# Designing a minibinder for a DUF177 protein

Our target is a DUF177 domain-containing protein from Chloroflexota.

Target sequence: MLLQLGDLLKSATGTKKLHNIYYDEIIVDEFNIISSSGVICLTKINMGVWANTKIQLSIASNCDRCLEKYNQEIHIESDDIFYHFDYLGKNHELYDRIDGPEFFYIKDNTIELTESFRQNILVNMPIKLLCNLNCQGIKNKNNRITNTK

Starting binder: GAARRRRELRRELLQLVEEFSQIIEDRRDIMDRLGEDDDAESELIRAVHEAKVRQRRIKRVAGLLGIDVQEAYETARAAGVNIEPLEAVARAN

Co-folded model of the target and the binder:
Amino acid sequence: MLLQLGDLLKSATGTKKLHNIYYDEIIVDEFNIISSSGVICLTKINMGVWANTKIQLSIASNCDRCLEKYNQEIHIESDDIFYHFDYLGKNHELYDRIDGPEFFYIKDNTIELTESFRQNILVNMPIKLLCNLNCQGIKNKNNRITNTK
Amino acid sequence: GAARRRRELRRELLQLVEEFSQIIEDRRDIMDRLGEDDDAESELIRAVHEAKVRQRRIKRVAGLLGIDVQEAYETARAAGVNIEPLEAVARAN
């Protein structure tokens, strides 16, 4: 999932640009993203670009109660720093000592969003996937409903 | 025993959500200074990384408690933790 930065990197620090994003039928690790829509606000900083993402995702899933296929909707807001490779190489010692996520990089005036989406999907996916809150579960031969808590 | 471990995990969860919420709230002030204060960019970068660490740990601890992240936030709210900063971020228009 690539986003071109245009002239943002040549802009003054603090410059903001909004990008509408729409990614469909993309696989990110184990997640099958049927559709996504949202906005990324990119802010120019000296070390690169700060990306604030607000996105709705529809992820192909199976209900944990009835086992039927459904689309799990999640809403994500995330913040990520995409570094100039040269800048981070000179200054990364500070950030390597922080027990945190991997750094993201700008390459060829482009940012790659796949890993950011993967991390944010993992944080926001329900542990129990239910096709709806009132799912009655798998109907047995005796029409008995099995619920999990 | 198991009851003591569950109480310890719940306590850790509440602490993590509170810290995460505070980092997100403090970030609002940092963003207002971006481009105007020489230290704001370094503070922002640190706040972003520290927030990501808490998000990962919240998910891990919530998983050990058998709840998802949204249930973890509601658990913290019920216990008196201010999660408004997290709600504003999660529900952006």

Every structure and every change in binding we discuss is computed rather than measured.

## Glu41 to His and Ile67 to Val

We begin with two changes to the binder. Glu41, in its second helix, rests against the target's Ile45 and Asn46 and hydrogen-bonds to the backbone of Asn46 and Met47. Ile67, in a loop, only grazes the target's Ile127.

The pair is expected to weaken binding, so we keep the starting design. The model cannot place this candidate reliably. Histidine may be unable to reproduce glutamate's backbone bonds, but we cannot separate the two changes.

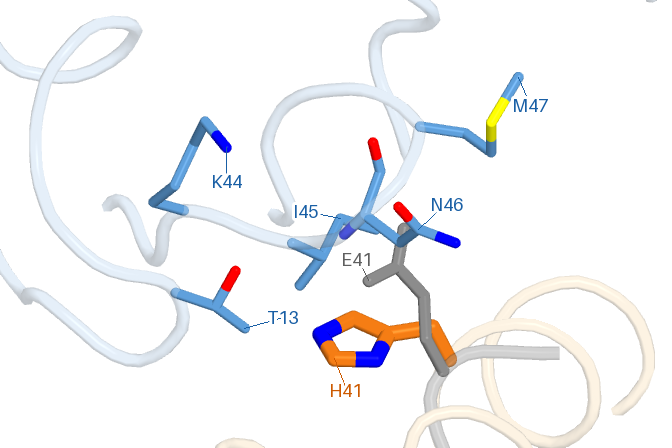
Glu41 to His beside target Ile45, Asn46 and Met47, with the old side chain gray, the new one orange and the target's residues blue. These views use one predicted model apiece and draw its polar contacts as dashes; only those that persist from model to model count as bonds in the text.

## Met31 to Arg

Met31, in the binder's first helix, lies against Trp50 on a target strand.

The model says arginine greatly strengthens the interface, and this candidate becomes the running best. Arg31 keeps the Trp50 contact, reaches the target's Lys16 and hydrogen-bonds to its Thr43. The binder also shifts: its Ile45 meets target Leu94, and its Lys59 finds Val123 and the backbone of Met125. Arginine probably suits this spot because its stem can cover the ring while its tip reaches polar neighbors.

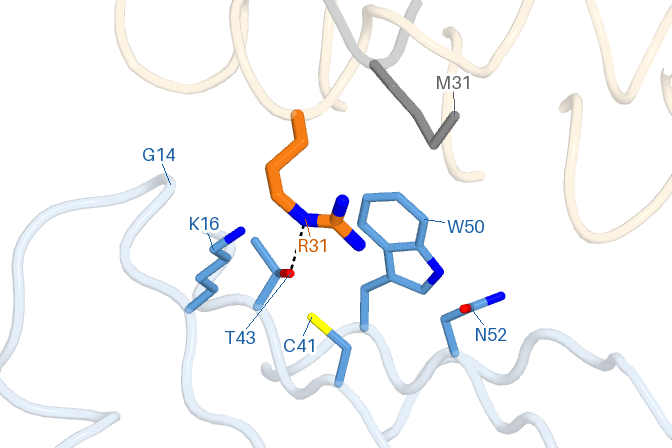
Met31 to Arg with target Lys16, Thr43 and Trp50.

## Arg27 to Ile and Glu74 to Gln

Arg27, also in the first helix, touches the target's Trp50 and Asp79 and forms salt bridges with Glu77 and Asp79. Glu74, in the third helix, has no lasting target contact.

For this variant, predicted affinity relative to the running best rises, and we carry both changes forward. Ile27 gives up the salt bridges but still touches Trp50 and Asp79, while Gln74 stays clear. Perhaps compact, nonpolar packing is worth more here than exposed charge pairs, though neither change can claim the credit alone.

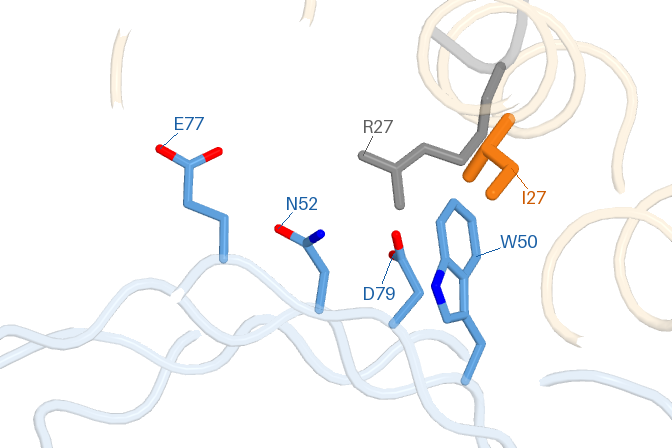
Arg27 to Ile with target Trp50, Glu77 and Asp79.

## Val17 to Leu and Tyr73 to Phe

Neither Val17, in the binder's first helix, nor Tyr73, in its third, holds a contact with the target.

Together the changes are expected to weaken binding sharply, and we drop them. The new side chains also stay off the target, while binder Glu41 and Lys59 actually gain contacts. The interface does not explain the loss, which may arise within the binder's fold.

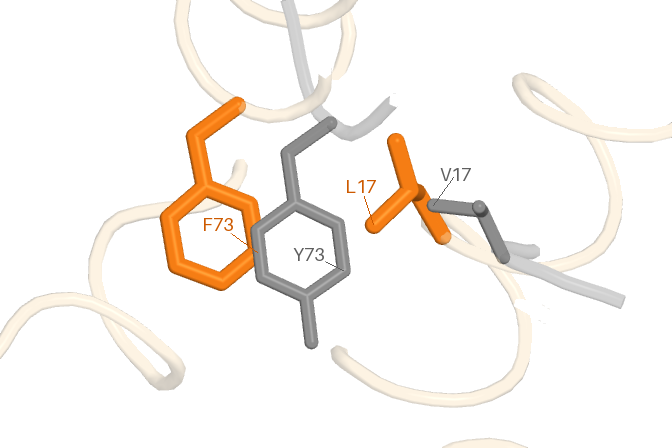
Val17 to Leu and Tyr73 to Phe, with no target residue near enough to draw.

## Arg56 to Thr

Arg56, in the binder's second helix, hydrogen-bonds to the backbone of the target's Asp99.

The model says threonine leaves the interface about as strong, so the running best stands. The shorter side chain no longer reaches the target, which suggests that this bond to a loop contributes little.

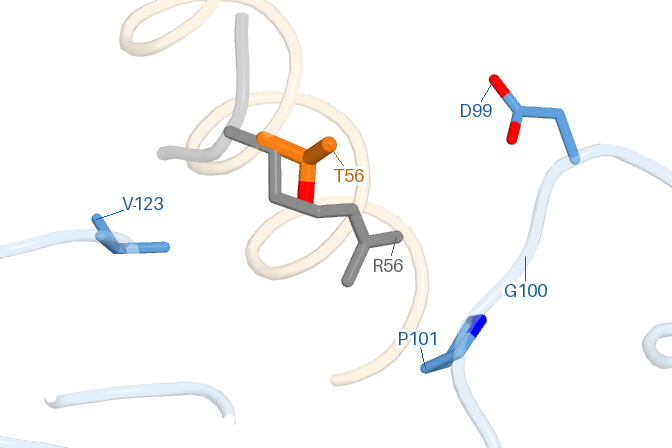
Arg56 to Thr near target Asp99, Gly100 and Pro101.

## Ile27 to Trp and Lys59 to Leu

The binder's Ile27 sits against target Trp50 and Asp79. Its Lys59 lies along Val123 and hydrogen-bonds to the backbone of Met125.

Predicted affinity falls steeply for this variant, and we set it aside. Trp27 keeps Asp79 but loses Trp50, Leu59 merely brushes target Leu122, and binder Ala92 leaves target His75. Leucine's side chain cannot donate a hydrogen bond, and tryptophan may be too bulky; either could be responsible.

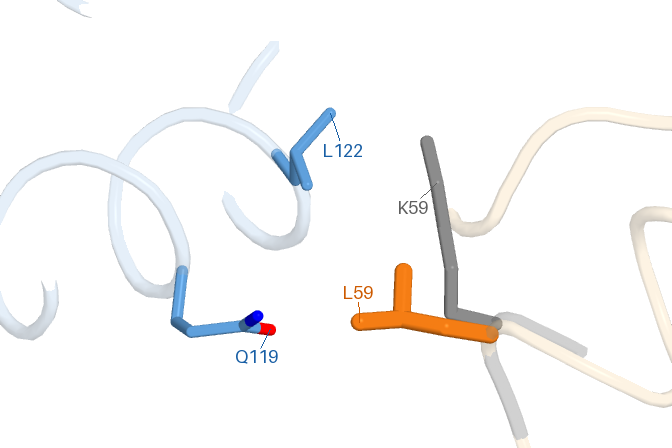
Lys59 to Leu near target Gln119 and Leu122, with the old binder laid onto the new pose.

## Val17 to Leu

Now we change Val17 by itself, a binder residue with no regular partner on the target.

Leucine is expected to weaken binding, so valine stays. Leu17 makes no lasting contact either, and binder Arg56 gains a hydrogen bond to target Gln119, which hardly explains a loss. The larger side chain may disturb how the binder's helices fit together.

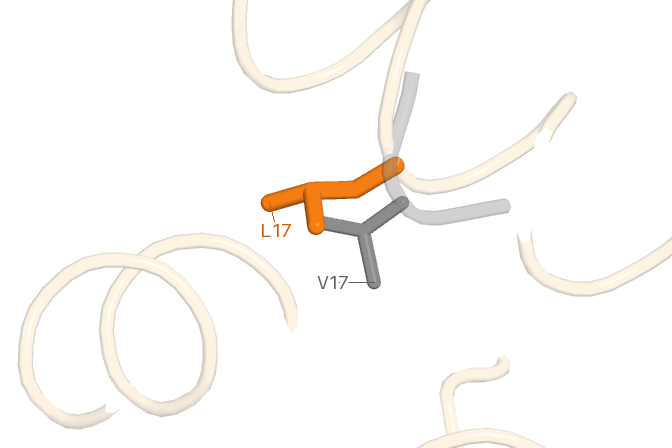
Val17 to Leu, with no target residue within drawing range.

## Gln55 to Glu

Gln55, in the binder's second helix, leans on Val123 in a target helix.

The model says glutamate leaves the interface's strength essentially intact, and we keep the running best. Glu55 still touches Val123, while binder Lys52 and Lys59 gain hydrogen bonds to the backbone of target Asp79 and Val123, respectively. The contact probably depends on the stem that glutamine and glutamate share.

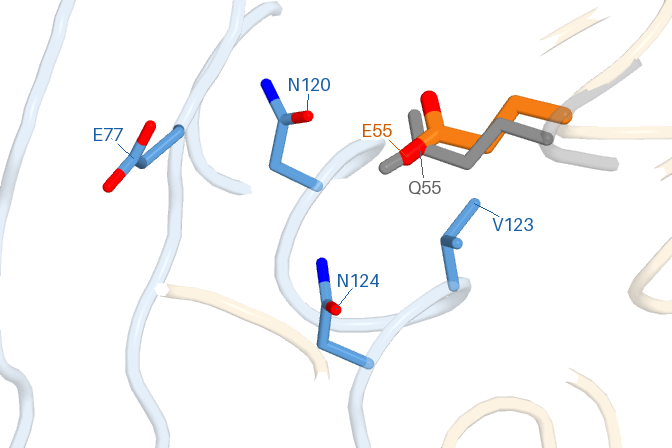
Gln55 to Glu with target Asn120, Val123 and Asn124.

## Gln55 to Glu and Tyr73 to Phe

Here we pair that change at Gln55, the neighbor of target Val123, with removing the hydroxyl from binder Tyr73, which is off the interface.

Relative to the running best, predicted affinity falls, and we take neither change. Glu55 retains Val123 and Phe73 stays clear, but binder Ile27 loses target Asp79 and binder Ala92 loses His75. Since Glu55 alone makes little difference, suspicion falls on Phe73; the hydroxyl may help hold the binder's shape.

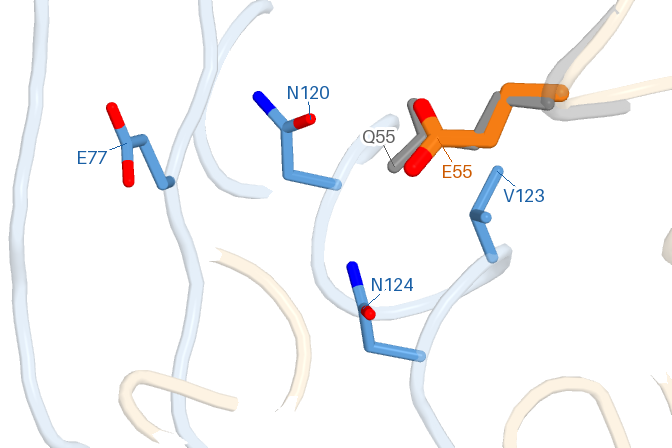
Gln55 to Glu beside target Asn120, Val123 and Asn124.

## Glu41 to Ile

We return to the binder's Glu41, which lies against target Ile45 and hydrogen-bonds to Asn46 and to the backbone of Asn46 and Met47.

Isoleucine is expected to weaken binding greatly, and glutamate stays. As with the histidine candidate, no trustworthy pose emerges. This time the change is isolated, and the likely lesson is that this target loop needs a carboxylate to accept its hydrogen bonds.

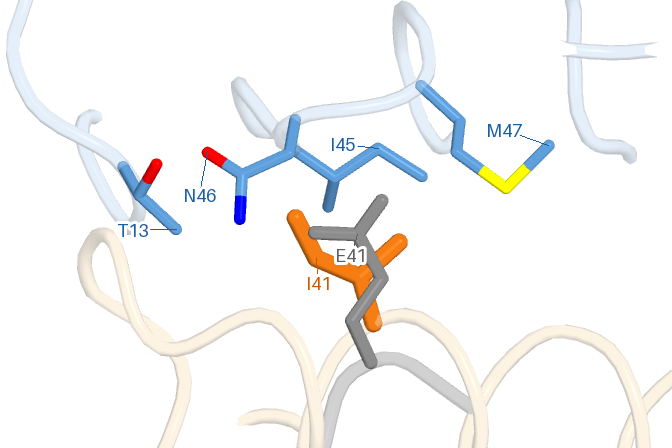
Glu41 to Ile near target Ile45, Asn46 and Met47, with the variant laid onto the earlier design's pose.

## Ile27 to Asp and Arg54 to Phe

The binder's Ile27 contacts target Trp50 and Asp79, while its Arg54, in the second helix, has no steady partner there.

The model says this pair weakens the interface severely, so we discard it. Neither new residue engages the target, the binder shifts, and its Arg31 loses target Lys16, although its Ile45 gains Tyr83. Aspartate plausibly repels Asp79 and covers Trp50 poorly, but Phe54 may share the blame.

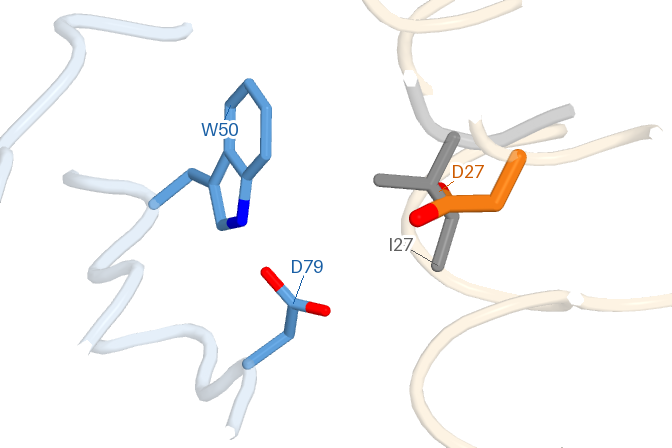
Ile27 to Asp with target Trp50 and Asp79.

## Ile27 to Leu and Ile45 to Tyr

Two binder isoleucines change here: Ile27, against target Trp50 and Asp79, and Ile45, in the second helix, against Met47 and Tyr95.

For this variant, predicted affinity falls, and both isoleucines remain. Leu27 keeps the same partners. Tyr45 holds Met47 and trades Tyr95 for Tyr83, Leu94 and Ile98. Farther away, binder His49 loses target Pro101 and binder Ala92 loses His75. The ring may unsettle the wider fit, though we cannot rule out the leucine.

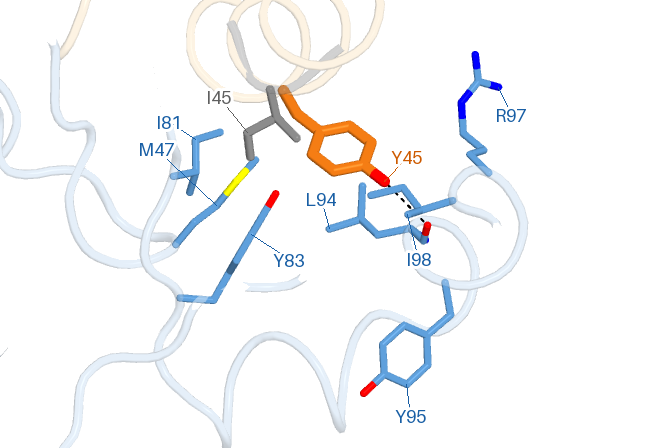
Ile45 to Tyr among target Met47, Tyr83, Leu94, Tyr95 and Ile98.

## Ser42 to Asp

Ser42 follows Glu41 in the binder's second helix but makes no sustained target contact.

Aspartate is expected to leave binding about as it is, and the running best holds. Asp42 stays off the target, which probably explains the tolerance. A new hydrogen bond from binder Arg56 to the backbone of target Gly100 brings no evident benefit.

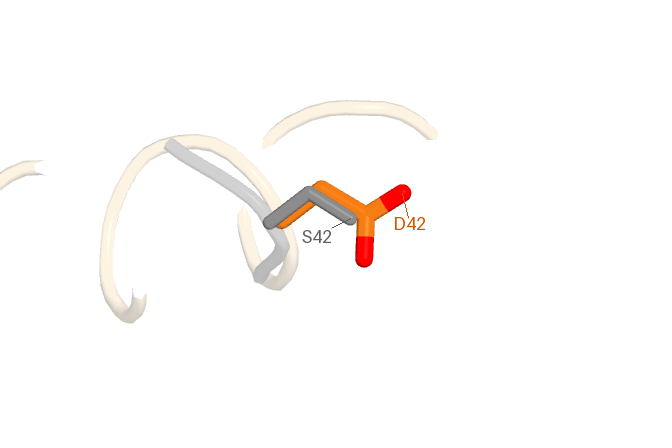
Ser42 to Asp, with no target residue close enough to show.

## Val53 to Glu and Asp68 to Asn

The binder's Val53, in the second helix, just skims target Asp99, and its Asp68, in a loop, rests on Pro126.

The model says the pair greatly weakens the interface, and we leave it behind. Asn68 keeps Pro126, while Glu53 has no stable contact. Binder His49, Val89 and Ala92 lose target Pro101, Glu77 and His75, respectively. Repulsion between Glu53 and Asp99 is one possible cause, but neither change is tested alone.

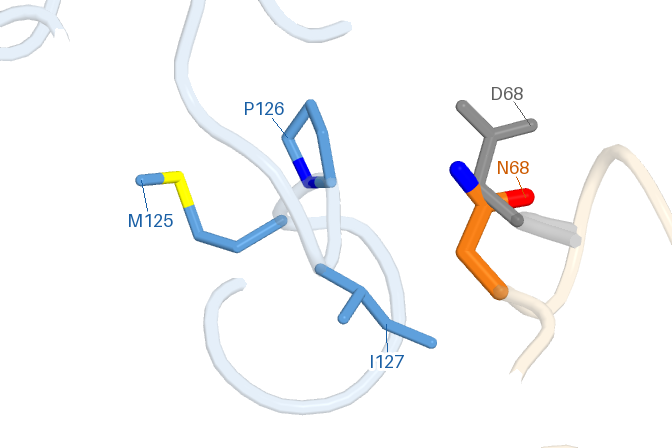
Asp68 to Asn with target Met125, Pro126 and Ile127.

## Arg31 to Leu and Gln55 to Val

The binder's Arg31 lies against target Trp50 and Lys16, close to the lysine's like charge. Its Gln55 touches Val123.

Predicted affinity drops far below the running best, which we retain. The model finds no dependable placement, so we have no new contacts to read. Both changes replace a long polar side chain with a shorter, nonpolar one, and lost reach or polarity at either site could matter.

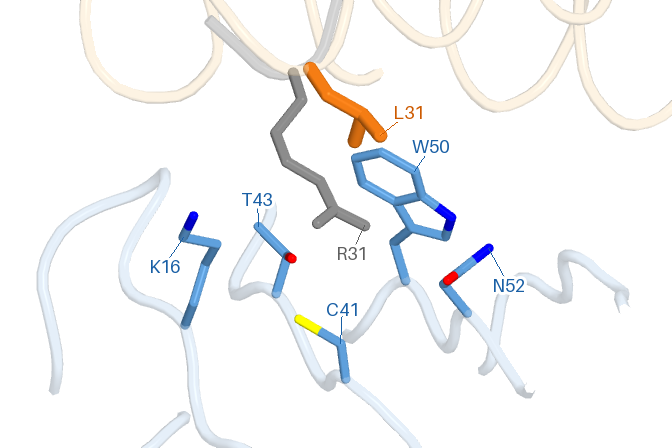
Arg31 to Leu near target Lys16, Thr43 and Trp50, with the variant laid onto the earlier design's pose.

## Leu34 to Tyr and Arg57 to Ser

Leu34, in a binder loop, nestles against the target's Ile45 and Trp50. The binder's Arg57 has only a glancing contact with Asp99.

These changes are expected to leave binding much the same, and we do not adopt them. Tyr34 keeps Ile45 and exchanges Trp50 for Thr13, Gly14 and Thr43, while Ser57 is out of contact. Binder Leu44 gains target Ile45, but Arg31 loses Lys16 and His49 loses Pro101. The gains and losses may simply cancel.

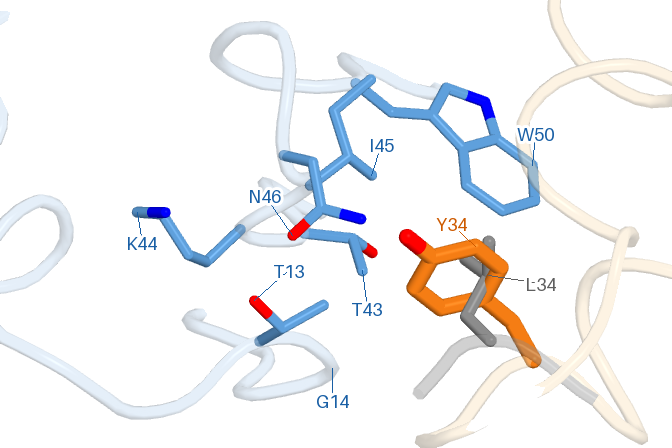
Leu34 to Tyr with target Thr13, Gly14, Thr43, Ile45 and Trp50.

## Arg31 to Gln

Here we change only the binder's Arg31, which touches target Trp50 and the similarly charged Lys16.

The model says glutamine leaves the interface about equally strong, so arginine stays. Gln31 keeps both partners and hydrogen-bonds to Lys16. Positive charge therefore seems unnecessary. What arginine and glutamine share, and methionine and leucine lack, is a hydrogen-bonding tip on a flexible stem.

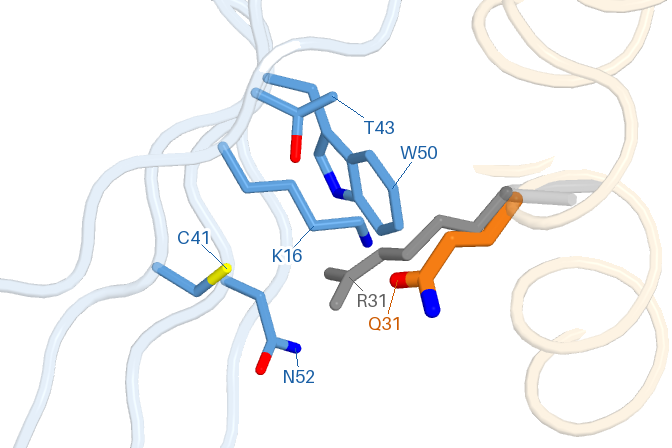
Arg31 to Gln with target Lys16, Thr43 and Trp50.

## What this target wants from a binder

The best design overall carries Met31 to Arg, Arg27 to Ile and Glu74 to Gln, and is predicted to bind far better than the start.

Final binder: GAARRRRELRRELLQLVEEFSQIIEDIRDIRDRLGEDDDAESELIRAVHEAKVRQRRIKRVAGLLGIDVQEAYQTARAAGVNIEPLEAVARAN

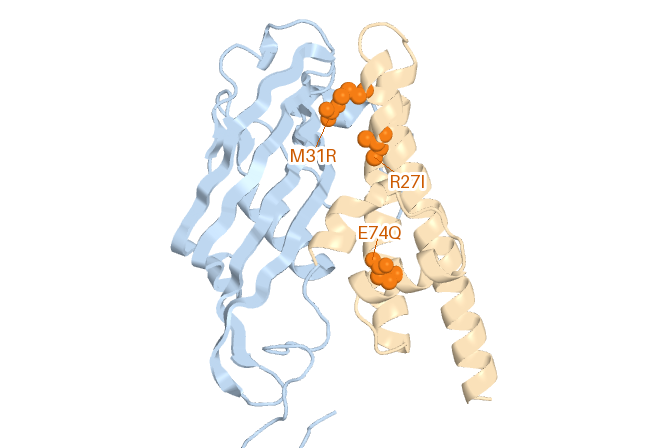
The final complex, with the target pale blue, the binder pale orange and the side chains changed from the start as orange spheres.

The predictions favor a long polar side chain, arginine or glutamine, at binder position 31, spanning target Trp50 and Lys16. They favor glutamate at 41, bonded to the backbone of target Asn46 and Met47. Less certainly, because these positions change only in pairs, they favor isoleucine at 27 against Trp50, isoleucine at 45 against Met47, and lysine at 59 reaching the Met125 backbone.

Around these, binder Leu34, Leu44 and Val48 supply nonpolar packing, and Lys52 forms a salt bridge with target Asp80, though their individual worth is untested. Position 55 accepts glutamine or glutamate, and positions 42 and 56 tolerate the substitutions tried.

The predictions argue against a nonpolar residue at 41 and, more tentatively, against bulk at 27 or 45 and acidic side chains near the target's Asp79 or Asp99. They also favor leaving binder Val17, and probably Tyr73, alone, even though neither touches the target.